User: The target is PDZ and LIM domain protein 2 with a C-terminal peptide from Nonstructural protein 1, and the binder is a nanobody, numbered sequentially.

Target: MALTVDVAGPAPWGFRITGGRDFHTPIMVTKVAERGKAKDADLRPGDIIVAINGESAEGMLHAEAQSKIRQSPSPLRLQLDRSTIESEV

Starting nanobody: EVQLQASGGGLVQAGGSLRLSCAASGSIPPNTWMAWYRQSPGKERELVAKSMLEVSLYADSVKGRFTISNDAAKNTVDLQMNSLKPEDTAVYYCNAKQVPLRPAERNVKQVWGQGTQVTVSS

Co-folded model of the target and the binder:
Amino acid sequence: MALTVDVAGPAPWGFRITGGRDFHTPIMVTKVAERGKAKDADLRPGDIIVAINGESAEGMLHAEAQSKIRQSPSPLRLQLDRSTIESEV
Amino acid sequence: EVQLQASGGGLVQAGGSLRLSCAASGSIPPNTWMAWYRQSPGKERELVAKSMLEVSLYADSVKGRFTISNDAAKNTVDLQMNSLKPEDTAVYYCNAKQVPLRPAERNVKQVWGQGTQVTVSS
């Protein structure tokens, strides 16, 4: 499921990522702080980040993605590919 | 081409436990959701749990009772099923589904294993 979330600033944004081109995986949200700005925006563990502030995350190294997120102005806009648990069949 | 082999099914009393195992015949790319589905007679196949990297997602009906574990080094994904109920009776299927690494990729590679029967008696 494709969707966009806006995380209100300023940093810290309240989530962690894994993956990137150097790991041969998509950039994926792993943890979302229970009382953080990402939680308020309904960002979820397992969300795949396909764009950061309109820039494709295709081919980003892990560190590139972290830097672009950390240095983002408010809001941080993320385009996501989200897994739906109920509709895969 | 990778093949999946599911095992560990059987007959168990309600309240009991079973552990299902899914073995892959070759290397699974890290950009892959490894999943367990189940199907009861007369019902549609439903997703039970899936995992990629350190993330695990569960159907509401099994949260707190089932645990998926993905071991990329062993090419296995297991499903620990605790506090089993008669409604968990089904054929369980292992699945591997790749996630595209590029936004423009539309081809989804998917592999199914053969089912393993789980029967929970009351």

Advisor: Every structure and every effect on binding discussed here is a computational prediction, not a measurement.

User: What do V99M and P103V do together in the nanobody's CDR3?

Advisor: They are predicted to destabilize the complex. V99 rests against the target's I48, on a strand, whereas M99 leaves it and only grazes the target's D81. P103 lies against the target's E58, which V103 hardly reaches. Both positions lose packing, so either could be responsible. The starting design remains the incumbent, the best design so far.

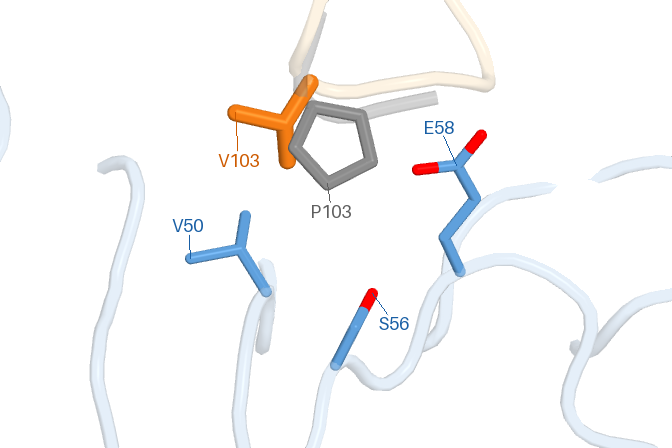
P103V near the target's V50, S56 and E58, with the old side chain in gray, the new one in orange and target residues in blue. Each close-up shows one of several predicted models, with close polar atoms joined by dashes; the description keeps to bonds found in a majority of the models.

User: How about P30S in CDR1, with K50Y and Y58W in CDR2?

Advisor: This candidate is predicted to destabilize the complex severely, and no reliable binding arrangement emerges. In the incumbent, P30 sits against the target's loop residues H24 and T25, K50 hydrogen bonds to the target's S83, and Y58 brushes its I85. Serine offers less nonpolar surface than proline, and tyrosine may not reproduce lysine's bond, but the effects cannot be separated.

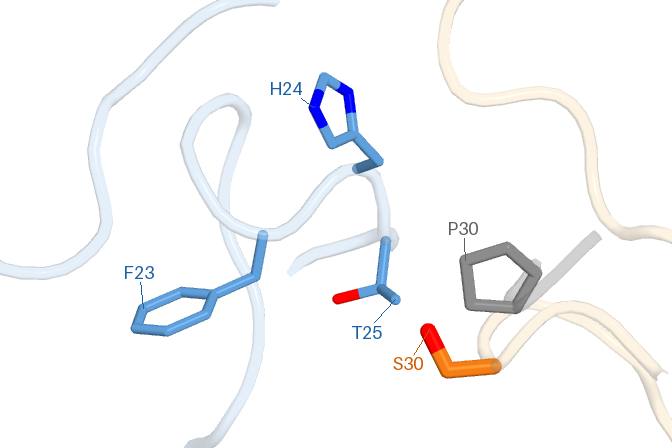
P30S beside the target's F23, H24 and T25.

User: And Q98E alone, in CDR3?

Advisor: Predicted stability is essentially unchanged. Neither glutamine nor glutamate makes lasting contact with the target, so the added charge apparently has little to attract or repel. The incumbent keeps Q98.

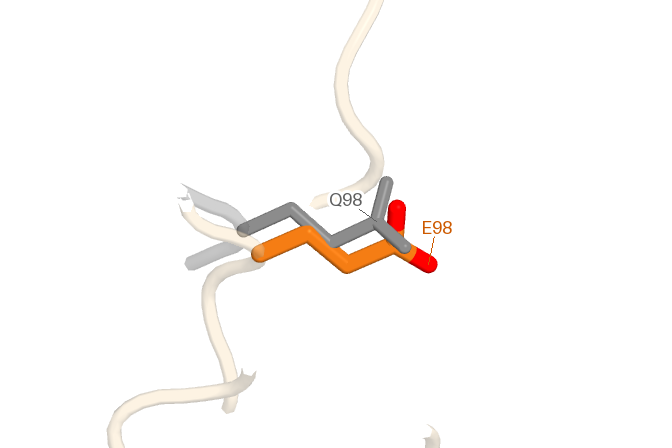
Q98E, with no target residue near enough to be drawn.

User: What happens with L53W and L57T in CDR2?

Advisor: The pair is predicted to destabilize the complex greatly. L53 lies against the target's T25 and M28, while L57 skims its P45, S83 and I85. The candidate cannot be placed on the target with confidence. Tryptophan may be too bulky for leucine's space, although the threonine could also contribute. Neither mutation is kept.

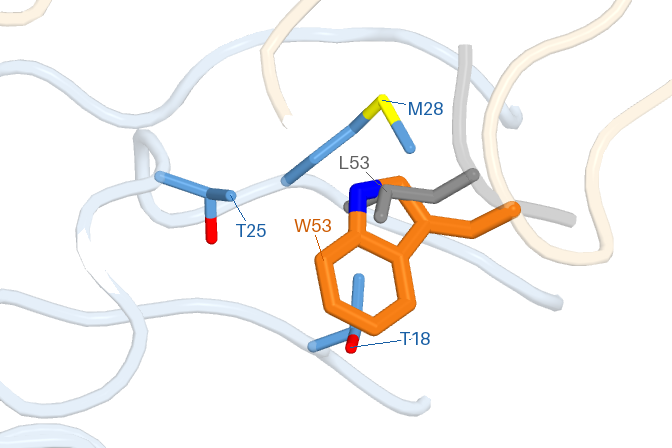
L53W with the target's T18, T25 and M28.

User: Suppose CDR2 takes M52I, L57W and Y58K.

Advisor: A large destabilization is predicted, with no trustworthy bound structure. The nanobody's M52 nestles against the target's strand residue M28, whereas L57 and Y58 make only glancing contacts. Isoleucine branches close to the backbone and may not fit as flexible methionine does, but the added bulk at 57 or charge at 58 could matter too. The incumbent stands.

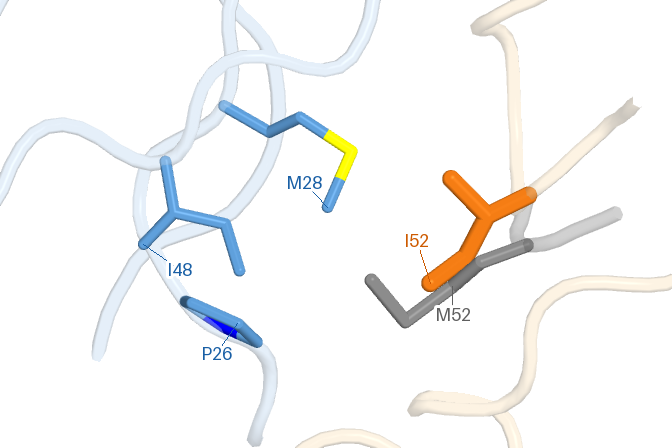
M52I among the target's P26, M28 and I48.

User: What about L53Q with R102S?

Advisor: These mutations are predicted to stabilize the complex. Q53 keeps leucine's contact with the target's T25 but gives up M28. R102 lies along the target's E58 and forms a salt bridge with it, while S102 only grazes it. Meanwhile, the nanobody's M52 gains packing against the target's P26.

The contacts do not readily explain the gain, though the new M52 contact may reflect a better fit nearby. Evidently the salt bridge is dispensable in this combination. Both mutations enter the new incumbent.

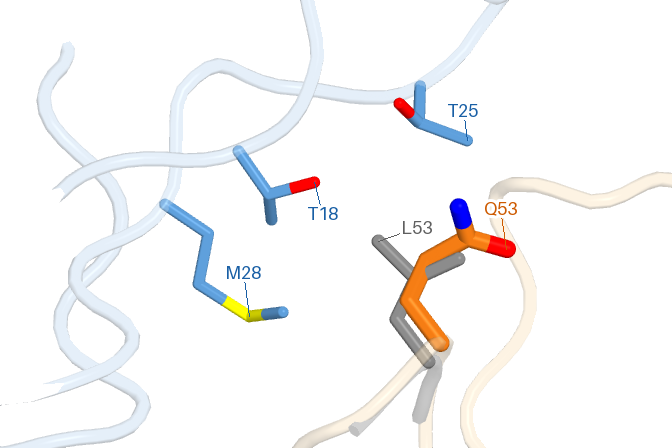
L53Q next to the target's T18, T25 and M28.

User: From there, what does P103S do?

Advisor: It is predicted to stabilize the complex further. Proline simply rests against the target's E58, whereas serine hydrogen bonds to it through both backbone and side chain. Proline has neither a backbone NH nor a hydroxyl, so serine probably suits this acidic loop residue by supplying donors. As the only mutation, it earns the credit and joins the incumbent.

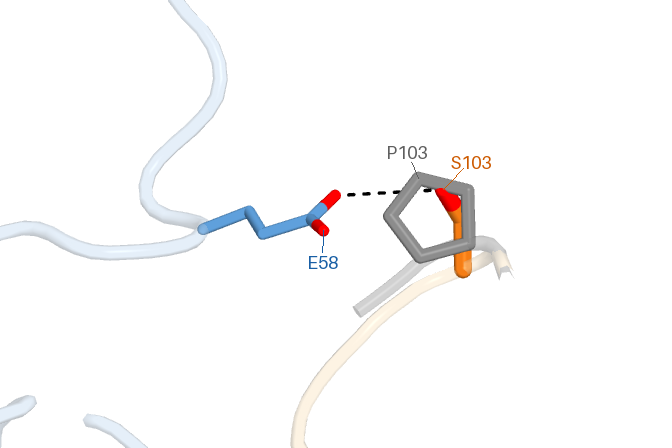
P103S alongside the target's E58.

User: How do M52T, V55K and L101M fare?

Advisor: Together they are predicted to destabilize the complex sharply, leaving its arrangement uncertain. In the incumbent, M52 covers the target's P26 and M28, V55 meets its M28 and T30, and L101 lies along its H24, T25 and P26. A shorter polar residue at 52 and a charge at 55 plausibly disrupt the nonpolar contact around M28, though L101M cannot be cleared. All are discarded.

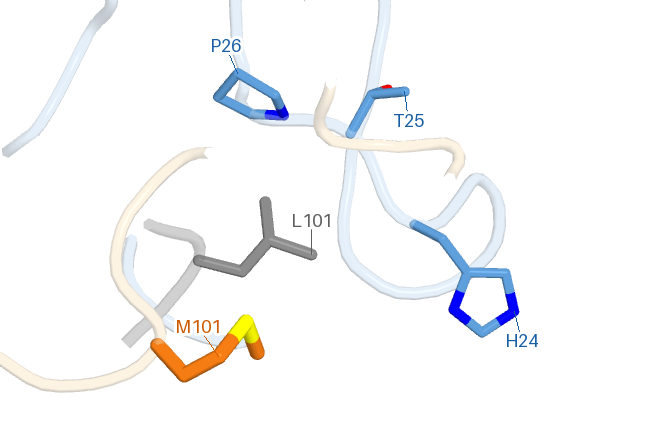
L101M by the target's H24, T25 and P26, with the candidate laid onto the incumbent's pose.

User: What does K97R change in CDR3?

Advisor: The complex is predicted to be about as stable as before. K97 has no persistent partner in this incumbent, while arginine forms a salt bridge with E88 near the target's C-terminus. Exposed charge pairs often yield little because both partners already interact well with water, which may apply here. K97 stays.

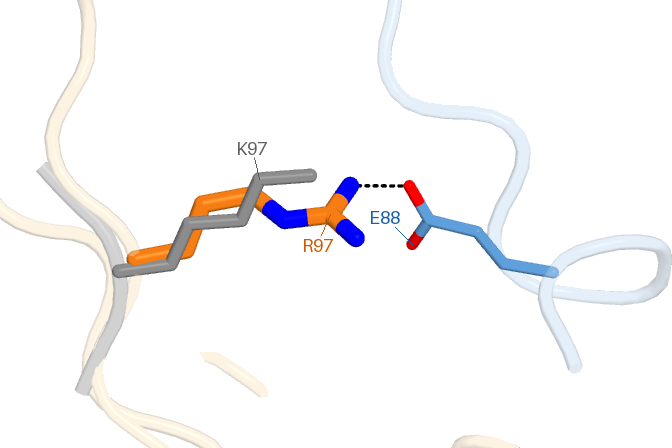
K97R and the target's E88.

User: And W33E in CDR1?

Advisor: That mutation is predicted to destabilize the complex strongly. W33 presses against the target's M28, but glutamate finds no lasting contact. The surrounding interface also shifts. The nanobody's P30 and E54 lose the target's T25 and T30, respectively, and its R45 loses a backbone hydrogen bond to the target's S87.

In exchange, Q53 touches the target's T18 and hydrogen bonds to its T25, and V55 reaches its P45, but these do not compensate. The broad nonpolar ring probably helps seat the nanobody on M28, and the incumbent retains it.

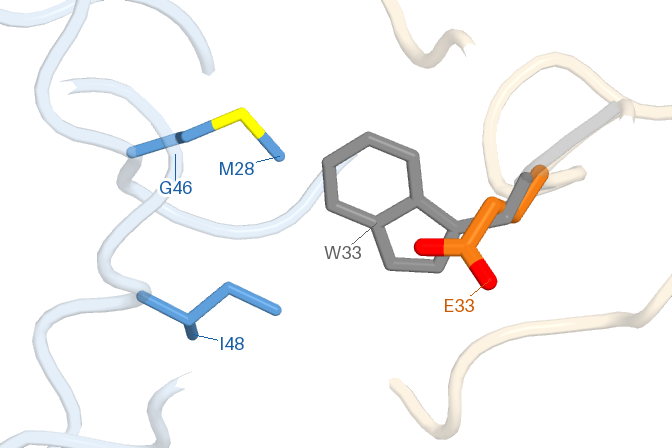
W33E facing the target's M28, G46 and I48.

User: What is the effect of Y58H in CDR2?

Advisor: It leaves predicted stability roughly where it is. Either ring only brushes the target's I85, which suggests a peripheral position. The backbone hydrogen bond between the nanobody's R45 and the target's S87 disappears without evident cost. The incumbent is unchanged.

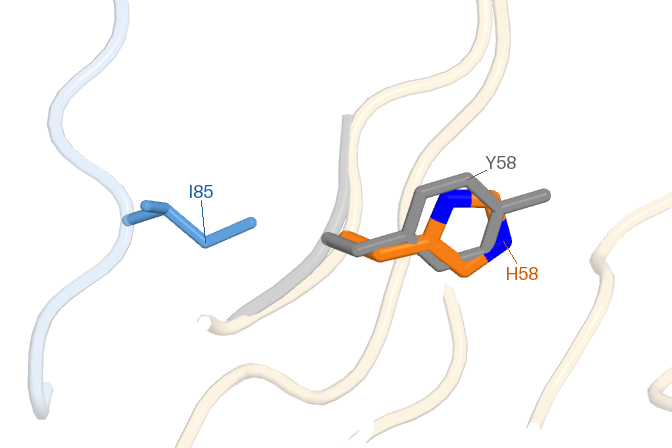
Y58H near the target's I85.

User: What about N31P in CDR1?

Advisor: It is predicted to destabilize the complex drastically, and no dependable binding mode is found. N31 only lightly touches the target's H24, T25 and P26, so its contacts hardly explain the size of the loss. Proline removes a backbone NH and restricts the chain, perhaps distorting the loop that carries the nanobody's P30 and W33. N31 is retained.

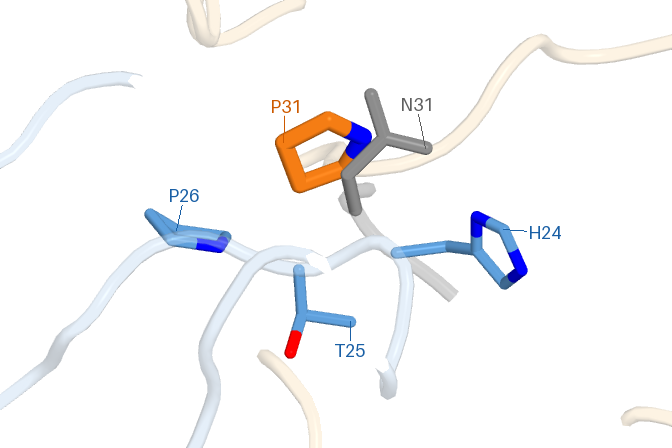
N31P beside the target's H24, T25 and P26.

User: Take W33I, L101H and S102K together.

Advisor: The prediction is a heavily destabilized complex with no credible placement of the nanobody. In the incumbent, W33 leans on the target's M28, L101 lines its H24–P26 loop, and S102 now hydrogen bonds to its E58. Isoleucine lacks tryptophan's broad face, histidine is more polar than leucine, and lysine is much longer than serine. Any of these could hurt, and none is carried forward.

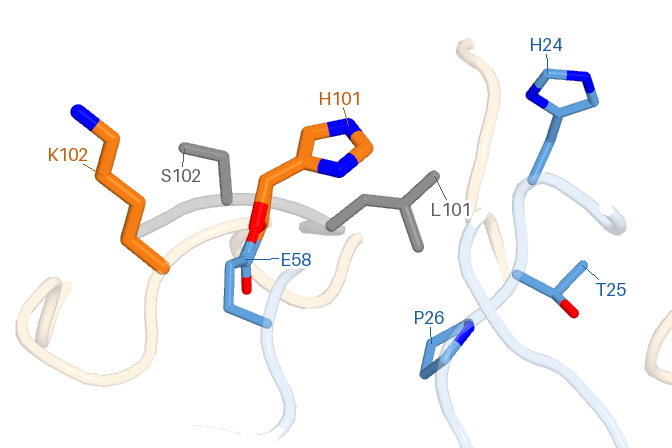
L101H and S102K with the target's H24, T25, P26 and E58.

User: What comes of combining E54P, Q98E and S103F?

Advisor: The combination is predicted to stabilize the complex. F103 gives up serine's side-chain hydrogen bond but keeps the backbone bond to the target's E58, and its ring spreads over the target's V50, A57 and E58. P54 touches the target's T30 just as glutamate does, and E98 still has no steady partner. Elsewhere, V55 gains the target's G46, Q53 loses its T25, and R45 loses the bond to its S87.

Covering nonpolar V50 and A57 is an appealing explanation, but proline might also help by stiffening CDR2. Q98E, neutral on its own earlier, is probably a passenger. All three pass into the new incumbent.

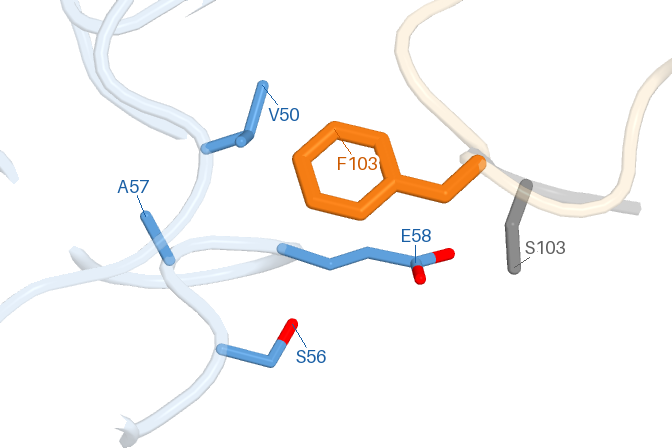
S103F among the target's V50, S56, A57 and E58.

User: How do L101H and F103Y compare with that?

Advisor: They are predicted to destabilize the complex. Leucine fits along the target's H24, T25 and P26, whereas H101 merely grazes its H24 and E58. Y103 holds on to the target's V50 but loses the packing on A57 and E58 and the backbone hydrogen bond. The nanobody's P30 gains the target's H24, which is not enough. Both replacements are more polar and may sit less well here, though their shares are unknown. The incumbent holds.

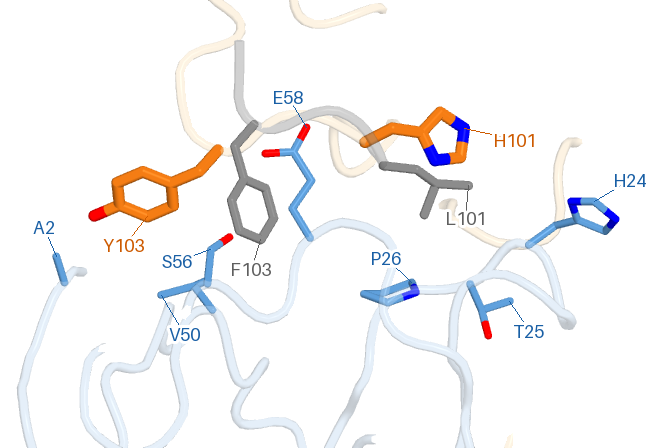
F103Y and L101H with the target's A2, H24, T25, P26, V50, S56 and E58.

User: What does P30I do by itself?

Advisor: Destabilization of the complex is predicted. Both proline and isoleucine rest against the target's T25, so the contacts do not account for the difference. Proline may hold CDR1 in a useful shape, and the nanobody keeps it.

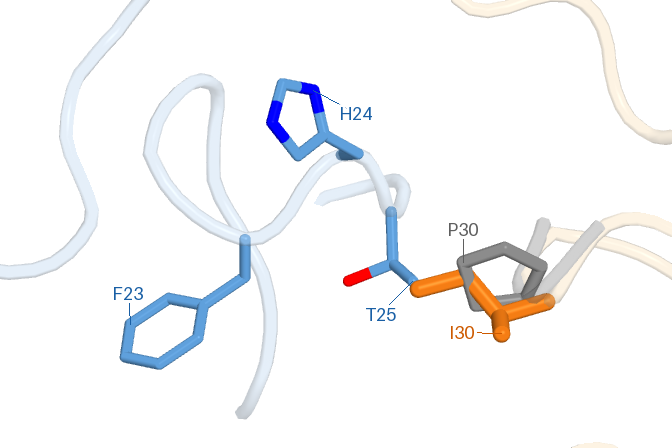
P30I near the target's F23, H24 and T25.

User: And P54E with F103V?

Advisor: This pair is predicted to destabilize the complex. E54 touches the target's T18 as well as T30, and Q53 regains its T25, while V55 loses its G46. V103 only skims the target's E58, without phenylalanine's backbone hydrogen bond or its reach to V50 and A57. Valine makes similarly poor contact in the first candidate, hinting that nonpolar character alone is insufficient at 103, but neither candidate isolates it. P54 and F103 stay.

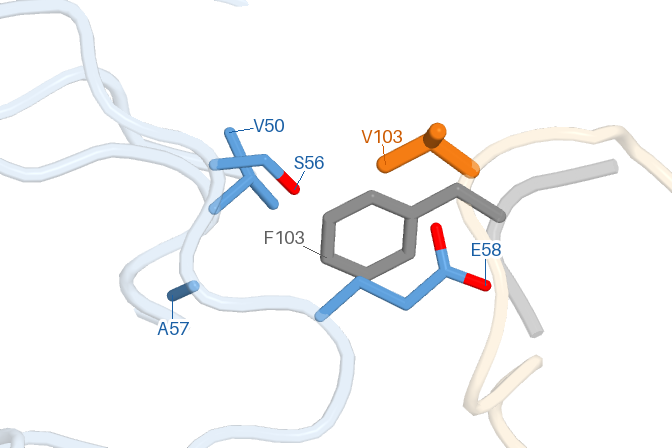
F103V by the target's V50, S56, A57 and E58.

User: What happens with W33L, V55G and K97Y?

Advisor: They are predicted to destabilize the complex profoundly, and the nanobody has no well-defined position. In the incumbent, W33 covers the target's M28 and G46, V55 contacts its M28, T30, P45 and G46, and K97 now forms a salt bridge with its E86. Leucine and glycine remove much of the nonpolar surface around M28, and tyrosine removes the charge. The loss fits the other substitutions of W33, though it cannot be assigned to that position alone. The incumbent remains.

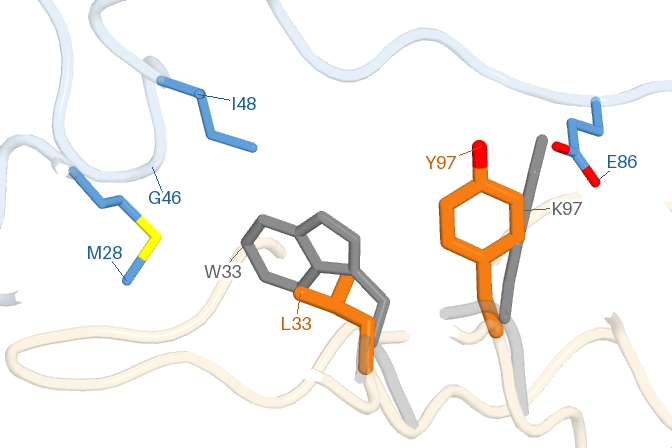
W33L and K97Y with the target's M28, G46, I48 and E86, the candidate laid onto the incumbent's pose.

User: How about Q53D?

Advisor: No appreciable change in stability is predicted. Q53 now only brushes the target's M28, and aspartate does the same, so the position seems to tolerate a small charged residue. Q53 is kept.

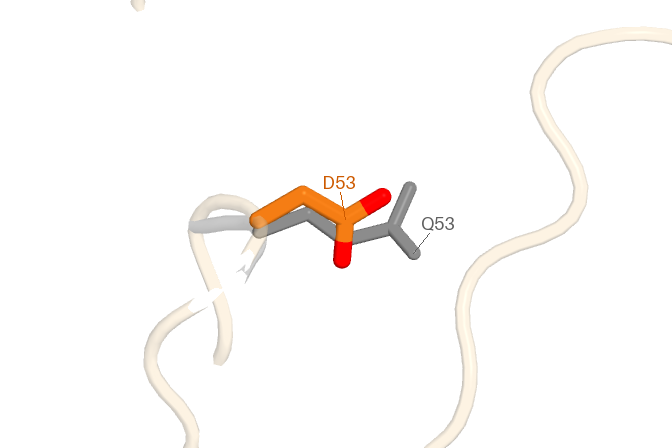
Q53D, with no target residue close enough to appear.

User: Which design is best overall, and what does this target want from a binder?

Advisor: The best is the incumbent carrying L53Q, E54P, Q98E, R102S and P103F. It is predicted to form a far more stable complex than the starting nanobody, with a confidently modelled interface.

Final nanobody: EVQLQASGGGLVQAGGSLRLSCAASGSIPPNTWMAWYRQSPGKERELVAKSMQPVSLYADSVKGRFTISNDAAKNTVDLQMNSLKPEDTAVYYCNAKEVPLSFAERNVKQVWGQGTQVTVSS

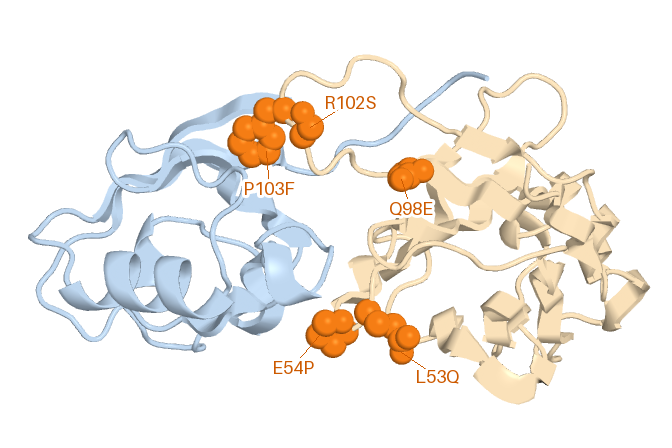
The whole final complex, with the target in pale blue, the nanobody in pale orange and the side chains that differ from the start as orange spheres.

The predictions favor nonpolar coverage of the target's M28 and its neighbors, supplied by a broad aromatic ring at nanobody position 33, methionine at 52 and valine at 55. The evidence is most direct for W33, since the others change only in groups. Around this patch, P54 meets the target's T30, V99 its P26 and I48, and L101 its H24–P26 loop, where the nanobody's P30 also touches T25.

At the target's E58, the predictions favor hydrogen bonds from S102 and the backbone of 103. Serine at 103 improves on proline, and the best design has phenylalanine there, keeping the backbone bond while covering the target's V50 and A57. K50 and K97 add polar links to the target's S83 and E86, although gaining a salt bridge does not in itself ensure better predicted binding.

The clearest things to avoid in the nanobody are glutamate at 33, proline at 31 and isoleucine in place of P30. With less certainty, the predictions also disfavor aliphatic replacements for W33, tryptophan at 53, histidine at 101 and valine at 103. Modest changes at the lightly engaged positions 53, 58 and 98 make little predicted difference.